Designing a minibinder for a sea urchin fatty acid-binding protein-like target

The chemical problem at this site was how to cover an uneven, largely greasy surface without stranding the polar and charged groups scattered across it. The target, a fatty acid-binding protein-like sequence from Euechinoidea, presented nonpolar side chains from its helices, strands and loops, and the binder was a helical protein of 67 residues. All structures and effects on binding here are a prediction model's estimates, not measurements.

Target sequence: MAAEGEAQVPNFTGYWKLERNDENFDKYLQEVGVNFVMRKVIKNASMYQDIEQDGNNFKLKVILPVATQELTFTVGEEFEFYHSFRKMTIRRIAKWEATALVTRPVSDDKDPTERRELDGEFLVLTLTKGSVSTKRYFKRATKK

Starting binder: DDREARRRVRRIKREIRRALADGDQARVQELVDEFLRALASGPPELADYAGALAIDPNVALPLNLDD

Here is the predicted structure of the unmutated complex.
Amino acid sequence: MAAEGEAQVPNFTGYWKLERNDENFDKYLQEVGVNFVMRKVIKNASMYQDIEQDGNNFKLKVILPVATQELTFTVGEEFEFYHSFRKMTIRRIAKWEATALVTRPVSDDKDPTERRELDGEFLVLTLTKGSVSTKRYFKRATKK
Amino acid sequence: DDREARRRVRRIKREIRRALADGDQARVQELVDEFLRALASGPPELADYAGALAIDPNVALPLNLDD
Repeated sequence: MAAEGEAQVPNFTGYWKLERNDENFDKYLQEVGVNFVMRKVIKNASMYQDIEQDGNNFKLKVILPVATQELTFTVGEEFEFYHSFRKMTIRRIAKWEATALVTRPVSDDKDPTERRELDGEFLVLTLTKGSVSTKRYFKRATKK
Repeated sequence: DDREARRRVRRIKREIRRALADGDQARVQELVDEFLRALASGPPELADYAGALAIDPNVALPLNLDD
């Protein structure tokens, strides 16, 4: 008898609009050092994720009204992107943990861990840094 | 110039603080939208900051707007 337990890769493909943040989001931003006014800016900003997934291969866009970042990566393989504001290269690796896609920093653990998973109609993004964690809830939307 | 753009962004930030103290959430939303547009239309550092907010909320600290 052959077991294929790890063959069930969820499909995050979609255009996802940020609908709400959990009650810990302000505390998370405060713990990572974001000042009061900027926390209100971030909490009130529109945000989308546009995800194209083919198995373990991802093209993931994070979209604000005035800016977009695109990441291309394969689960299990280190990837890099240039952070234009920090003026540094960021290295990460994504792995499956059950049905969650978990992206972790490779060499410097000061950046948060990002966990993505489907929960009903939501794509739930969990951000964790140290002992502080928060969830952001995205719901499918239509590109117009 | 770069200094003028930074002054505009600092002014909007102060207005957000005041609107929050007044409990005027509609005004807060208007000012947040104006703030993001001001960053994006400013010099490259400010535009990069606006873009970084989408990717990584953890980056919100490094921009020094008080200068």

At the start, the binder's first helix lay against target F36, V37 and K40, its second against V41, N44 and V66, and its third against M38, L64 and F85. Each design was compared with the template, meaning the best design up to that point.

The first design combined L36F and L61A, and predicted affinity rose. In the binder's second helix, L36 had touched only target V41, whereas the phenylalanine also reached A45, P65 and V66, a nonpolar patch suited to a broad ring. In the fourth helix, L61 had no consistent partner, and the alanine just grazed target R86. Binder N64 also gained hydrogen bonds to target N35. The ring was a plausible contributor, but the two effects could not be separated. Both substitutions entered the template.

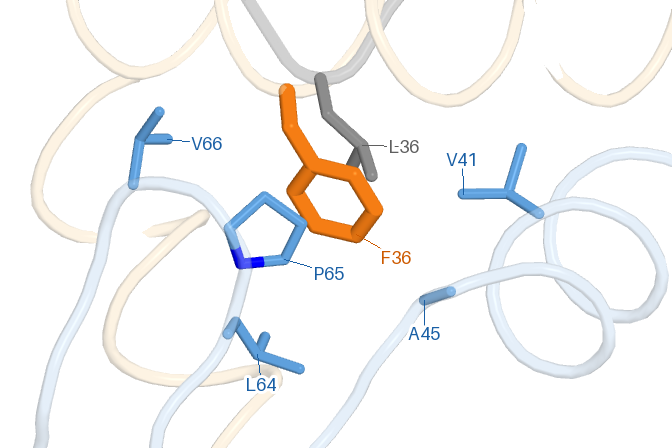
L36F beside target V41, A45, L64, P65 and V66, with the old side chain in gray, the new one in orange and target residues in blue. In every panel, a dashed line is a polar contact in that particular model; the description keeps to bonds found in a majority of the models.

With K13M in the first helix, predicted affinity fell. The lysine had rested on target V37, and methionine added M38, but binder N64 lost its hydrogen bonds to target N35. That distant loss may have outweighed the local gain, and the lysine stayed.

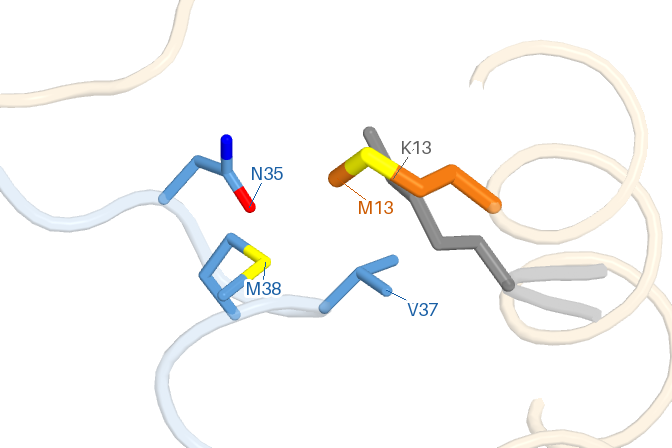
K13M with target N35, V37 and M38.

A40Y, in the second helix, lowered predicted affinity. Alanine and tyrosine both contacted only target V66, so the extra bulk found no new partner. The contacts did not otherwise explain the drop.

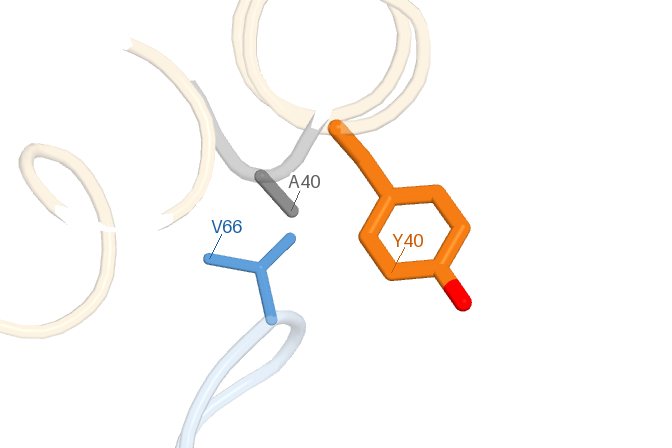
A40Y next to target V66.

Pairing D48T with L63R brought a fall in predicted affinity. In the third helix, D48 had sat against target S84, which threonine hardly reached. Loop residue L63 had covered target V34, while arginine, a poor chemical match for valine, found no stable contact. The binder also shifted, losing the hydrogen bond from its Q25 to target N44. Either substitution could have been responsible, and neither was kept.

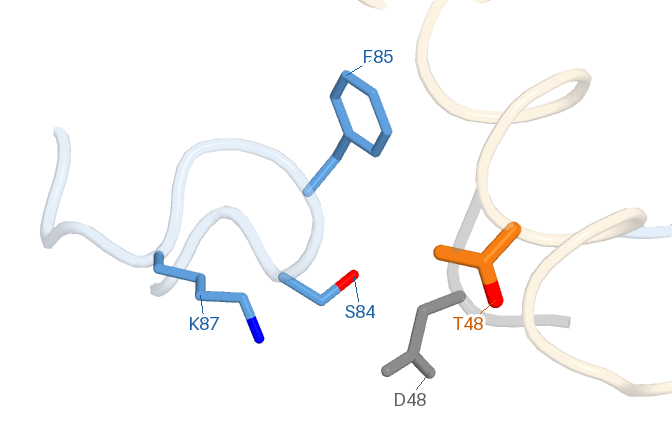
D48T near target S84, F85 and K87.

Predicted affinity rose with P62E in the fourth helix. Proline had only brushed target F85. Glutamate lay against F85 and R86 and formed a salt bridge with the arginine, so complementary charge was a likely reason. Binder K13 now reached target M38, and binder N58 and V59 met target V32 and F85, respectively, although the hydrogen bonds from binder N64 disappeared. This became the template.

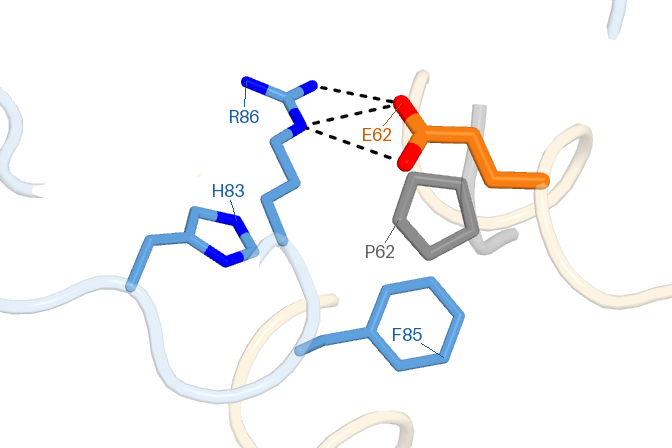
P62E with target H83, F85 and R86.

F36S sent predicted affinity down sharply. The binder's phenylalanine had spanned target V41, A45, P65 and V66, and with serine there was no reliable bound arrangement to inspect. A small polar group presumably could not cover a patch that leucine had partly covered and phenylalanine had covered more fully.

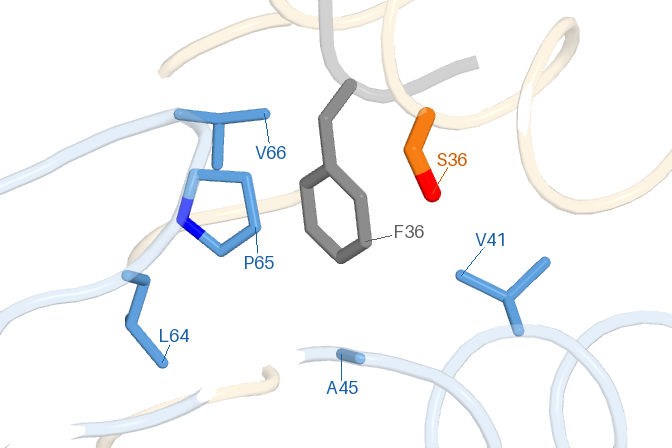
F36S beside target V41, A45, L64, P65 and V66.

K13M was tried again, now on the template containing E62, and predicted affinity rose. Both side chains touched target V37 and M38, but methionine did so without bringing a charge to that nonpolar surface. Farther away, binder P57 gained contact with target L127. This template had no N64 hydrogen bonds left to lose, which may explain why the same substitution fared differently. M13 was carried forward.

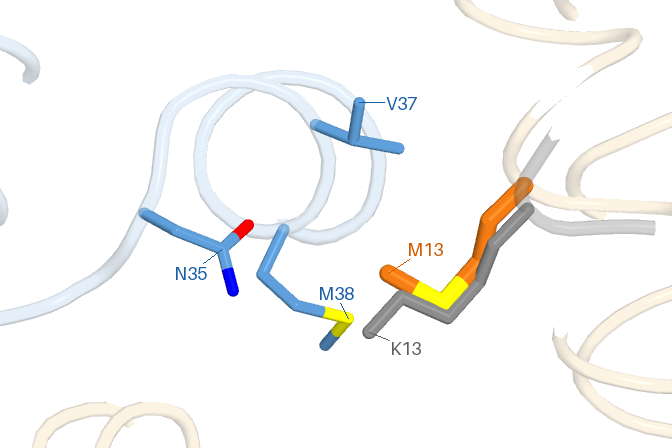
K13M on the E62 template, with target N35, V37 and M38.

V32T, in the binder's second helix, left predicted affinity about level. Threonine has nearly the shape of valine and kept the same contacts with target V41 and N44. This half-polar spot apparently tolerated a hydroxyl without rewarding it, and valine remained.

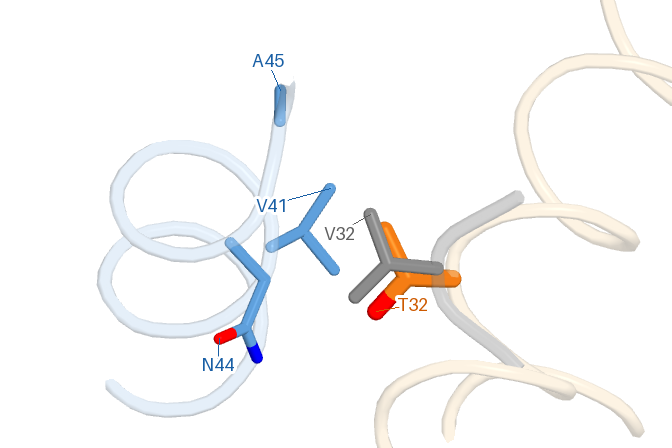
V32T against target V41, N44 and A45.

Y49F, in the third helix, raised predicted affinity. Both rings sat against target M38 and F85, so the contacts alone did not account for the gain. Possibly the tyrosine hydroxyl had been costly to shield from water between such nonpolar neighbors. F49 joined the template.

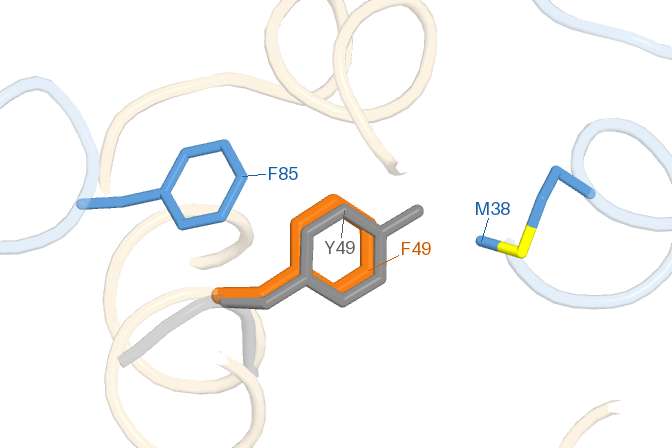
Y49F with target M38 and F85.

For L53F, further along that helix, predicted affinity fell. Leucine had made only glancing contact with target I42 and L64, and phenylalanine pressed more fully against both. Binder D56 also gained a salt bridge to target R86. However, binder D48 lost contact with target F85, and binder I55 with target H83. The ring may have improved its own fit at its neighbors' expense, and it was not adopted.

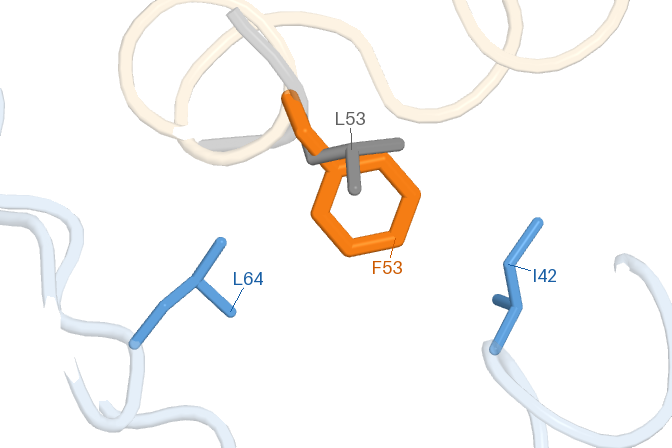
L53F against target I42 and L64.

Predicted affinity held roughly steady with A54L, also in the third helix. Alanine had rested on target strand residues V62 and L64, while leucine kept L64 and reached toward I42, A45 and P65 in place of V62. Binder L53 gained packing, but binder I55 left target F81 and H83. Gains and losses seemed to cancel, so the template kept alanine.

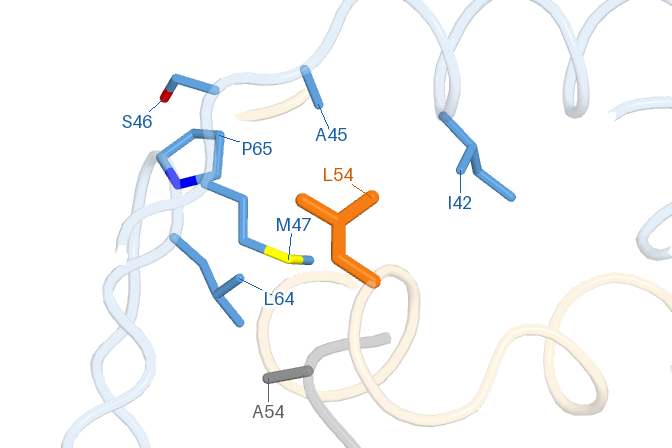
A54L with target I42, A45, L64 and P65, the old binder laid onto the new pose.

F49P produced a steep fall in predicted affinity. The ring's contacts with target M38 and F85 gave way to proline contacts with L64 and Q69 as the binder moved, and binder Q25 and Q29 lost their hydrogen bonds to target N44. Proline lacks both the aromatic face and the backbone NH that tyrosine and phenylalanine supplied, so it probably harmed the packing and the helix together.

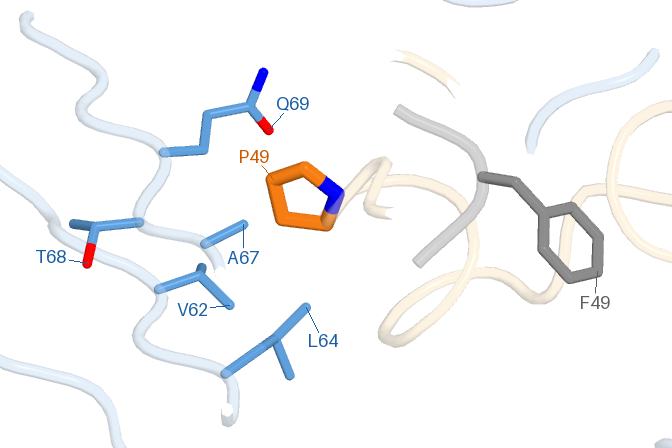
F49P near target V62, L64, A67 and Q69, the old binder laid onto the new pose.

Under E62A, predicted affinity dropped. Alanine touched target F85 but gave up the contact and salt bridge with R86. Since glutamate had now outperformed both proline and alanine, the charge pair looked like the useful feature, and E62 stayed.

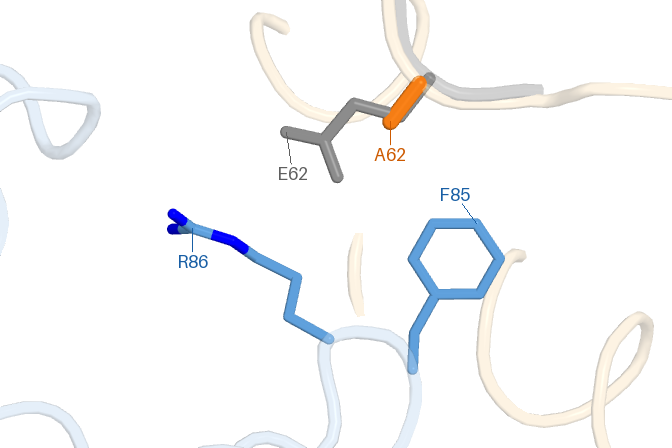
E62A beside target F85 and R86.

A61Y made predicted affinity fall a long way. Binder A61 had by now settled against target loop residues G33 and V34, and tyrosine retained only G33. Binder I55, D56 and P57 lost contacts with target H83, P112 and I42, respectively. Glycine lets a partner approach the backbone closely, so a large ring probably disrupted a snug fit. That was consistent with the earlier L61A design, though it did not prove that alanine had helped there.

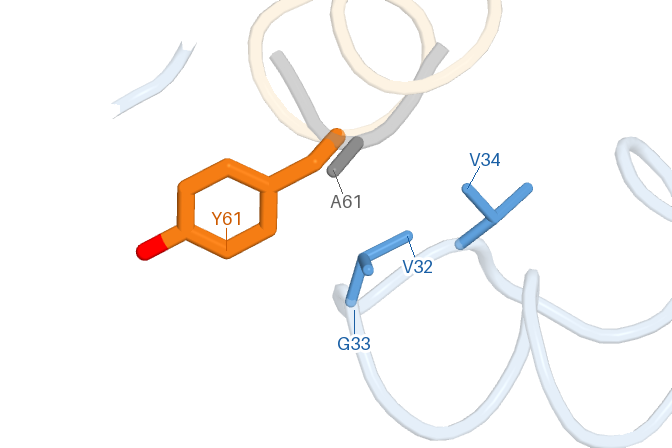
A61Y against target V32, G33 and V34.

With A54I, the fall in predicted affinity was large. Isoleucine kept alanine's contacts with target V62 and L64 and added A67 and T68, but binder N58 lost its hydrogen bond to target Y28, and binder E62 its packing on target R86. Size alone was an unlikely cause, because leucine had been tolerated. Isoleucine branches right beside the backbone, which may have left it less able to turn away from the strands.

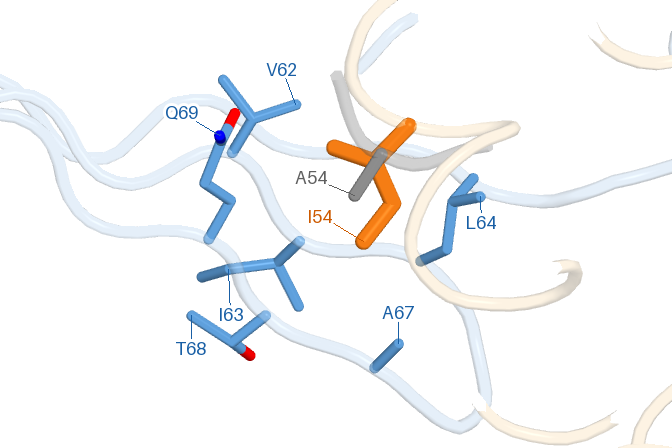
A54I with target V62, L64, A67 and T68.

P57W, at the start of the fourth helix, reduced predicted affinity. Proline had nestled among target L29, I42 and L127. Tryptophan kept the first two and traded L127 for L64 and R136, while binder N58 left target Y28 for K110 and K129. The bulky ring seemed to displace its neighbor, and proline's suitability for starting a helix may also have counted.

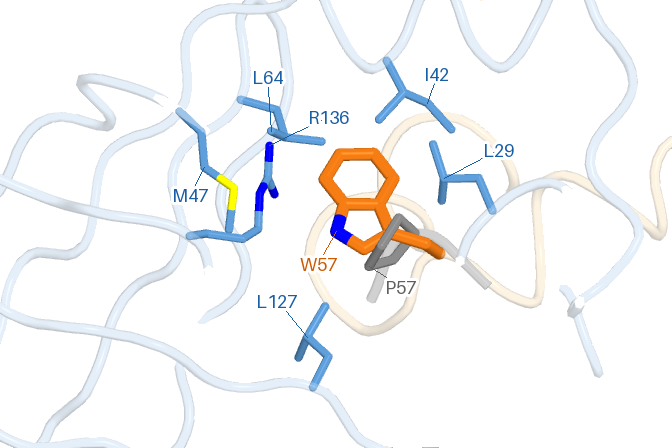
P57W among target L29, I42, L64, L127 and R136.

The best design overall carried K13M, L36F, Y49F, L61A and P62E. Its predicted affinity was far above that of the starting binder, and its interface was modelled with confidence.

Final binder: DDREARRRVRRIMREIRRALADGDQARVQELVDEFFRALASGPPELADFAGALAIDPNVAAELNLDD

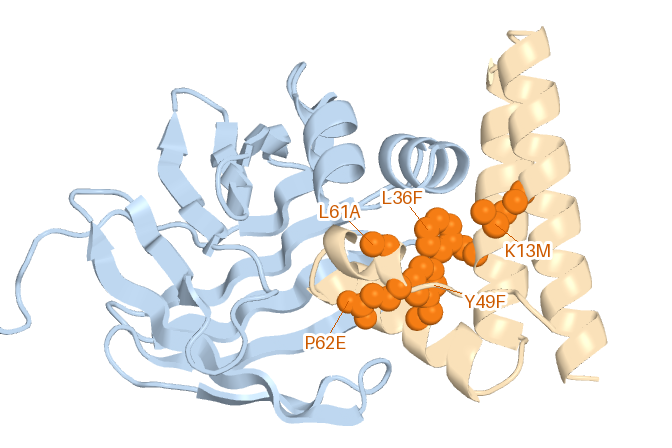
The final complex, with the target in pale blue, the binder in pale orange and the side chains that differ from the start as orange spheres.

Taken together, the predictions favored phenylalanine at binder position 36, over target V41, A45, P65 and V66, and at 49, against target M38 and F85. They favored glutamate at 62 to pair with target R86 and, once that was present, methionine at 13 over target V37 and M38. Compact residues suited binder positions 40, 57 and 61, while 54 accepted alanine or leucine and 32 accepted valine or threonine. Hydrogen bonds from binder Q25 and Q29 to target N44, and from binder N58 to target Y28, looked worth preserving, although none was tested directly. The predictions argued against serine at 36, proline at 49, isoleucine at 54 and large aromatic rings at 40, 53, 57 and 61, where added bulk either found no new partner or came with lost contacts nearby.